# Designing a minibinder for a ribonuclease 3 domain

An arginine projects from a helix of the double-stranded RNA-binding (DRBM) domain of *Zunongwangia profunda* ribonuclease 3, in the middle of the site covered by a 94-residue minibinder. All structures and outcomes here are computed; none has been measured.

Target: SYKSLLIEWCQKQKKEFNYQVYEDTGRDELKHFAVKLWIDKKVIAKARATSKKKAEEKASKRAYYALQN

Starting binder: SESEETARQNIRMFRMLMRELREQKKKLEKYKRKGKSSASEEALEEYAKKFRKFENGVEEFRKGGQNGKYPIIKLQAELDEVEDVFEKLIDEDD

That arginine is the target's R62, and the binder's first and third helices both reach it. The first lies along the target helix carrying R62, while the third follows a neighbouring strand. Edits always name binder residues, and the starting design is the first lead.

## Round 1: I73V

I73, on the third helix, rests against the target's A45 and K46. What does the smaller valine do?

Prediction: The variant is level with the current lead and is not kept. V73 has no steady contact and the first helix trades some contacts for others, suggesting that the isoleucine's packing is dispensable.

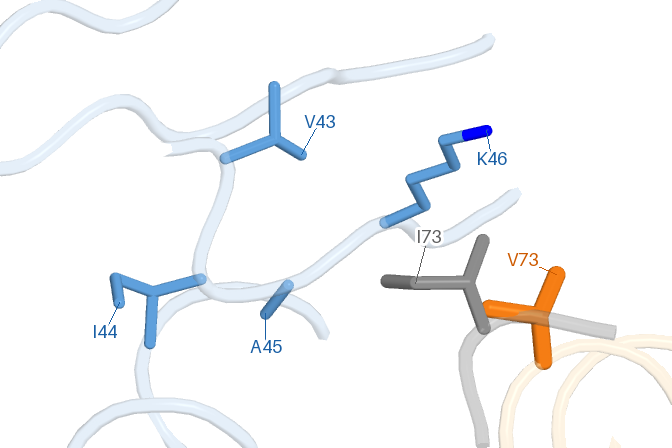
I73V beside target residues V43 to K46, with the old side chain gray, the new one orange and the target blue. Dashes in these pictures mark polar contacts in a single prediction; some don't hold up in repeat predictions, and the text doesn't count them.

## Round 2: M13L/D80A/K88R

M13 packs against the target's R62 and A66, and K88 grazes its D28. D80 forms salt bridges with target K58 and R62, lies against A47 and R48, and hydrogen-bonds to the R48 backbone. How do these edits fare?

Prediction: The design comes out far behind, with no reliable pose. Losing the D80 carboxylate is a plausible cause, though this round cannot separate the edits.

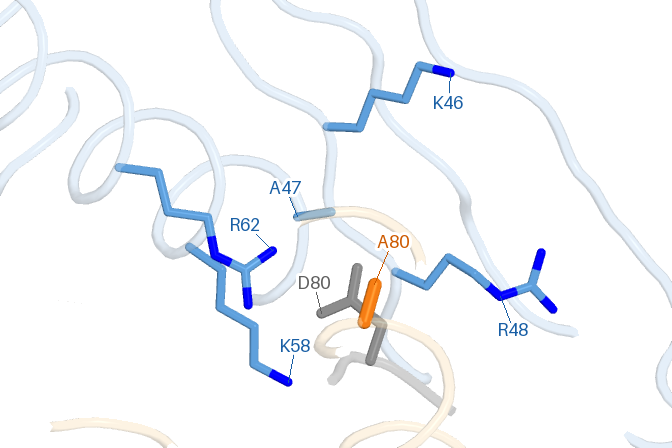
D80A with target K46, A47, R48, K58 and R62.

## Round 3: R12K/R19H/E20M

R12 packs against the target's A66 and Q68 and hydrogen-bonds to their backbone. R19 brushes target Y65, and E20 pairs with target R62. What follows from replacing all three?

Prediction: Binding is predicted to diminish, and the placement is uncertain. Lysine offers fewer hydrogen-bond donors than arginine and methionine cannot form a salt bridge, so either could contribute.

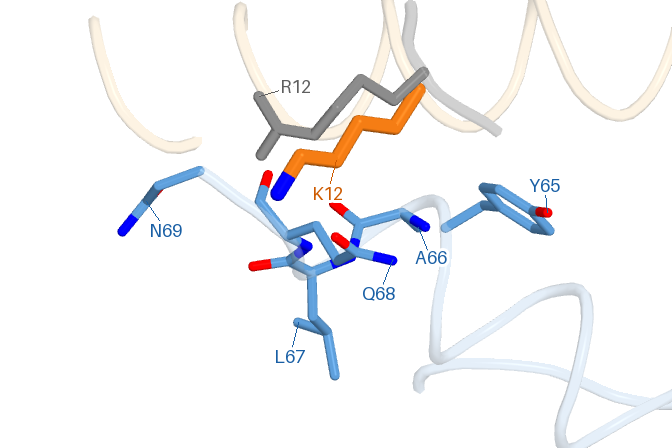
R12K with target residues Y65 to N69.

## Round 4: R12H/K50H/L79G

R12 holds the end of the target helix, the binder's K50 has no steady partner, and L79 only skims target R62. How does this set compare?

Prediction: It is inferior by the score and has no dependable pose. Histidine may fall short of the target backbone, and glycine may loosen the third helix.

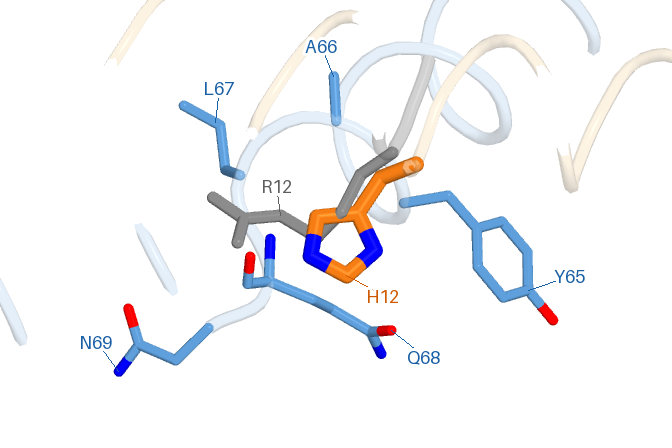
R12H with target residues Y65 to N69.

## Round 5: D80R

D80 bridges the target's K58 and R62. What happens when its charge is reversed?

Prediction: The variant is expected to be a much weaker binder, and its pose is unresolved. Arginine would bring positive charge to an already positive patch.

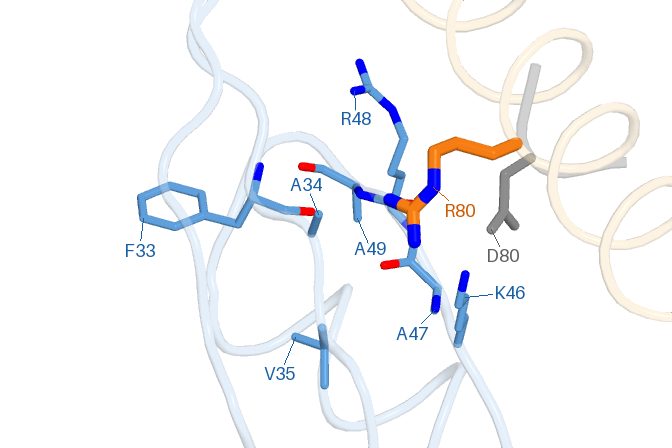
D80R with target F33 to V35 and K46 to A49.

## Round 6: D80E

Glutamate keeps the charge and adds a methylene. What does that mean for a position touching the target's K58, R62 and R48 backbone?

Prediction: The edit is predicted to impair binding, though less than arginine, and no clear pose emerges. Charge alone seems insufficient; aspartate's shorter reach probably matters too.

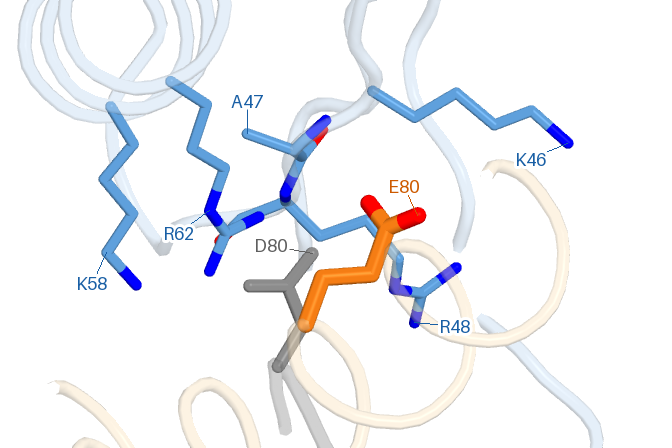
D80E with target K46, A47, R48, K58 and R62.

## Round 7: L17M/E20P/D84E

L17 and E20 both contact the target's R62, while D84 rests on its H32 and pairs with its R48. Where do these edits leave the design?

Prediction: Far behind the current lead, without a trustworthy pose. Proline removes a charge and tends to break helices, making E20P a suspect, although it is not tested alone.

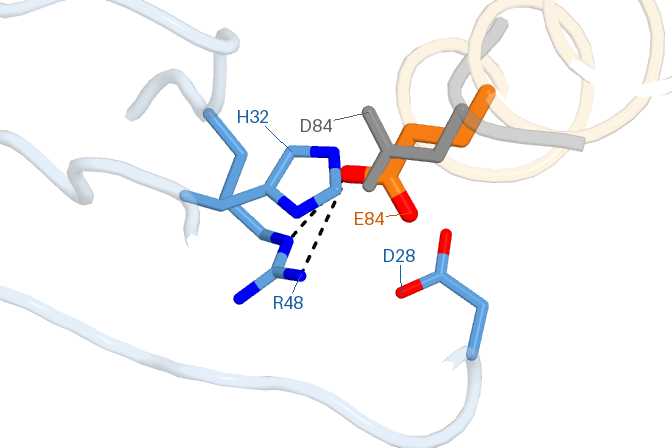
D84E with target D28, H32 and R48.

## Round 8: L17F/I73V/D80N

L17 leans on the target's R62, I73 on its strand, and D80 pairs with its K58 and R62. How do a ring, a valine and an amide do in their places?

Prediction: The variant is greatly inferior by the score and cannot be placed with confidence. I73V alone made little difference, which points toward the bulkier F17 or the uncharged N80.

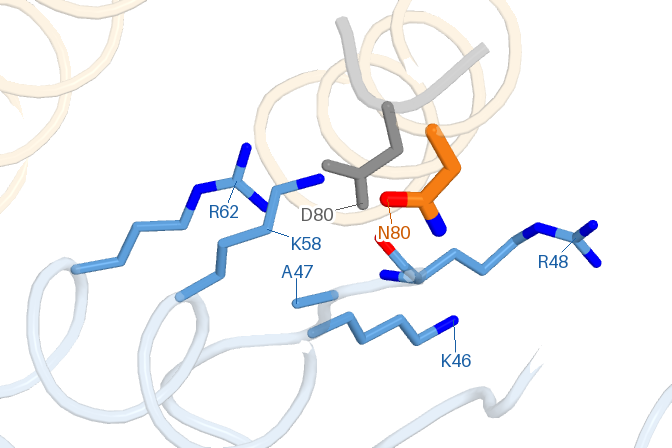
D80N with target K46, A47, R48, K58 and R62.

## Round 9: L17K/E20D/D80P

L17, E20 and D80 all contact the target's R62. What is the effect of changing them together?

Prediction: Modelled binding drops sharply, and the pose is undetermined. K17 could repel that arginine, while P80 removes a carboxylate and may kink the helix.

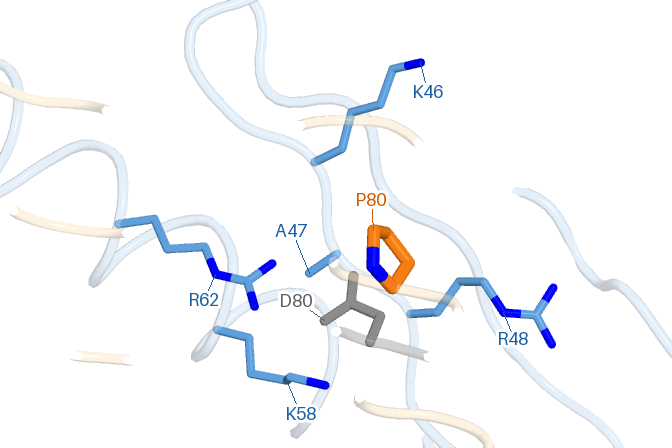
D80P with target K46, A47, R48, K58 and R62.

## Round 10: D80Y

D80 sits between the target's strand and its K58 and R62. What does an aromatic ring do there?

Prediction: The design comes out far behind, again lacking a settled pose. Like the other replacements here, tyrosine presumably cannot reproduce the fit of a short, negative side chain.

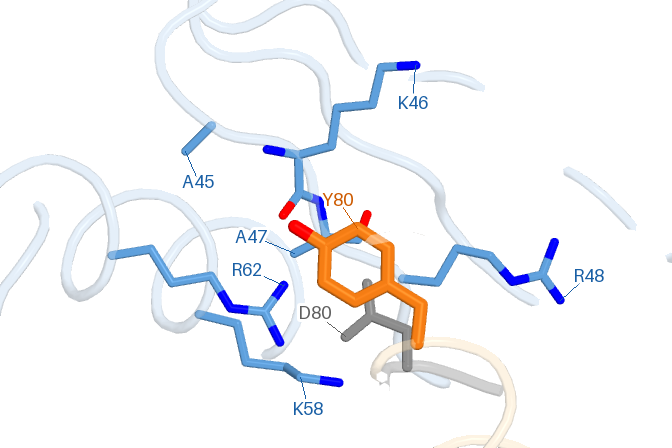
D80Y with target A45 to R48, K58 and R62.

## Round 11: E83D

E83 forms a salt bridge with the target's K58. What comes of shortening it?

Prediction: The edit is predicted to boost binding, and this becomes the current lead. D83 keeps the bridge. Elsewhere, the binder's Q9 meets target A66, E20 pairs with target K61, and the Q76 backbone hydrogen-bonds to target R62, while some first-helix packing on R62 is lost. The shorter acid may let the helices seat differently.

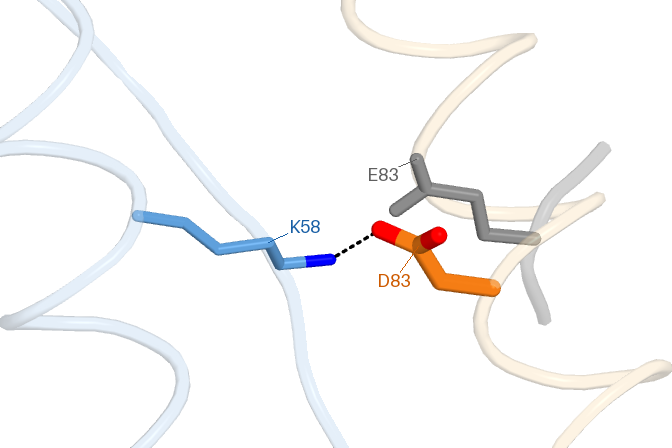
E83D with target K58.

## Round 12: A77D/E81D/E92A

None of these third-helix residues touches the target steadily. How does editing them affect the design?

Prediction: It is expected to be a stronger binder and takes over as the current lead. D77 and D81 both form salt bridges with the target's R27 and R48, and the D77 backbone hydrogen-bonds to R48. A92 makes no steady contact, while the binder's T6 and Q9 gain hydrogen bonds to target K42. Acids plausibly suit this basic surface, but no edit is isolated.

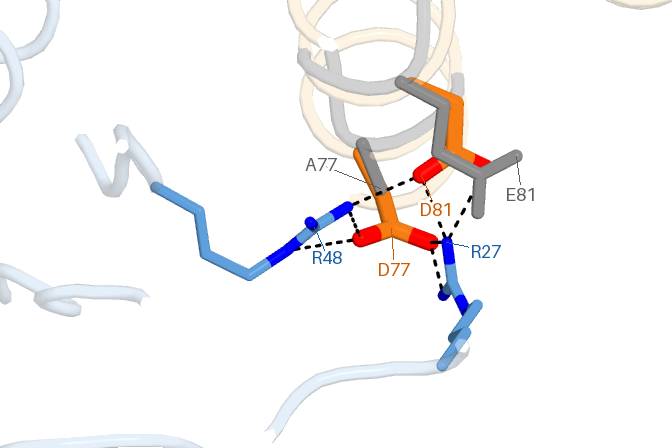
E81D and A77D with target R27 and R48.

## Round 13: M13L/I73M/D81E

In the current lead, M13 packs against the target's R62 and A66, I73 against its K46, and D81 pairs with its R27 and R48. What do two hydrophobic swaps and a return to glutamate bring?

Prediction: The variant comes out ahead, and all three edits are carried forward. L13 keeps the R62 contact, M73 spans target V43 and K46, and E81 has no steady partner. The binder's L17 and E20 regain contacts with R62. Better packing may outweigh the lost bridges, and the tolerance of L13 here supports suspecting D80A in round 2.

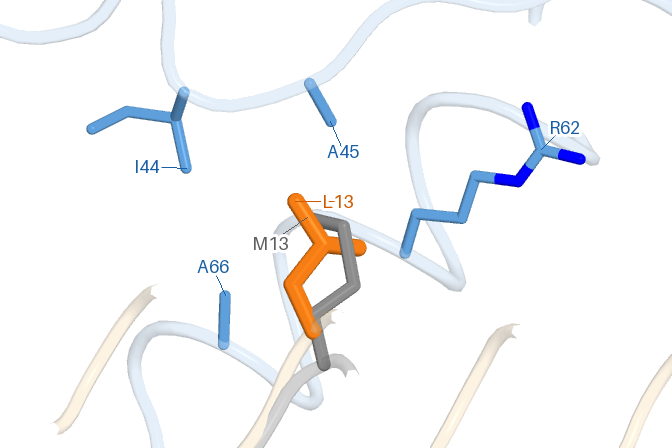
M13L with target I44, A45, R62 and A66.

## Round 14: R12G/L17Y/Q76T

R12 binds the target backbone at A66 and Q68, L17 rests on target R62, and Q76 hydrogen-bonds to the backbone of target K46. How does this combination fare?

Prediction: It is inferior by the score and is set aside. G12 and Y17 make only glancing contact, T76 packs against R62 instead of K46, and the E20 bridge moves from target R62 to K61. The missing backbone hydrogen bonds are a likely cost.

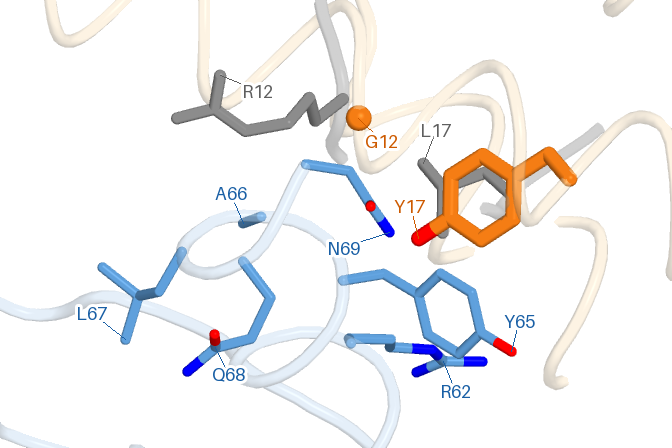
R12G and L17Y with target R62 and Y65 to N69.

## Round 15: L13K/Q76S/K88M

L13 packs against the target's R62, Q76 holds its K46 backbone, and K88 grazes its L30. What results from these edits?

Prediction: They are predicted to impair binding severely. K13 hydrogen-bonds to the target's I44 backbone and touches A66, but S76 only brushes R62 and M88 still grazes L30. L17 and E20 lose their hold on R62. A positive charge near that arginine may be unwelcome, and serine is probably too short to replace glutamine.

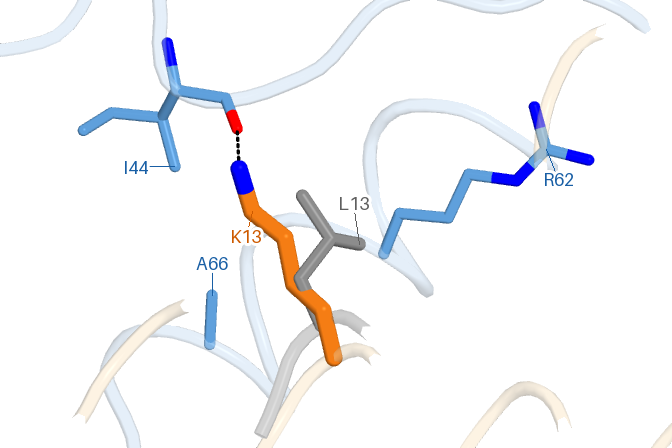
L13K with target I44, R62 and A66.

## Round 16: L17G/R19Q/D84I

L17 contacts the target's R62, while R19 and D84 hydrogen-bond to its Y65 and H32, respectively. How does the design respond to replacing them?

Prediction: It falls far behind. G17 and Q19 have no steady contacts, and the hydrogen bonds to target K42 vanish. I84 packs against target H32, R48, A49 and T50, but this broader contact apparently cannot offset the losses.

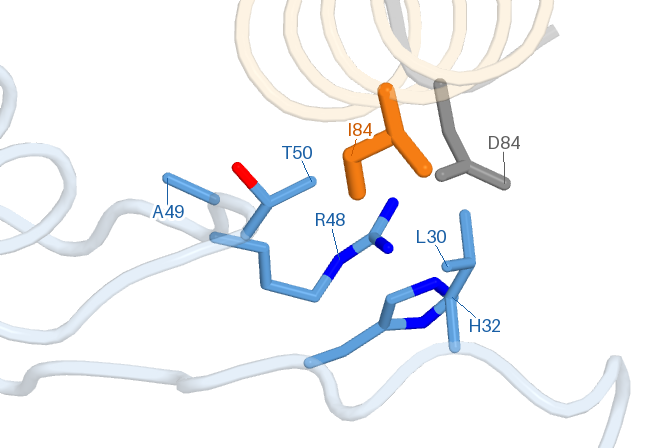
D84I with target L30, H32, R48, A49 and T50.

## What this target wants

The best design comes from round 13 and carries M13L/I73M/A77D/E83D/E92A. It is predicted to bind far better than the start, with a confidently modelled interface.

Final binder: SESEETARQNIRLFRMLMRELREQKKKLEKYKRKGKSSASEEALEEYAKKFRKFENGVEEFRKGGQNGKYPIMKLQDELDEVDDVFEKLIDADD

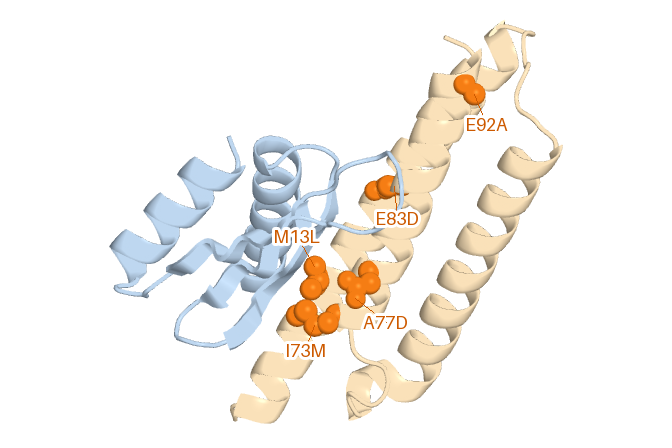
The final complex, with the target pale blue, the binder pale orange and side chains that differ from the start as orange spheres.

The predictions favor short acids along the third helix. The clearest case is D80, which links the target's K58, R62 and R48 backbone; a longer acid, a base and a ring each do worse as single edits. Aspartate also outperforms glutamate at binder position 83, facing target K58. D77 pairs with target K46 in the final model, and D84 hydrogen-bonds to target H32.

Around the target's R62, the models favor nonpolar, aliphatic side chains at binder positions 13, 16 and 17, with an acid at 20. Long polar residues supply hydrogen bonds: R12 to the backbone of target A66 and Q68, Q76 to that of K46, and R19 to Y65. The binder's T6 and Q9 reach target K42, and position 73 accepts several hydrophobic residues.

Above all, the predictions argue against replacing D80. On the less direct evidence of combined edits, they also discourage lysine near the target's R62, proline or glycine in the contacting helices, and shortening R12 or Q76.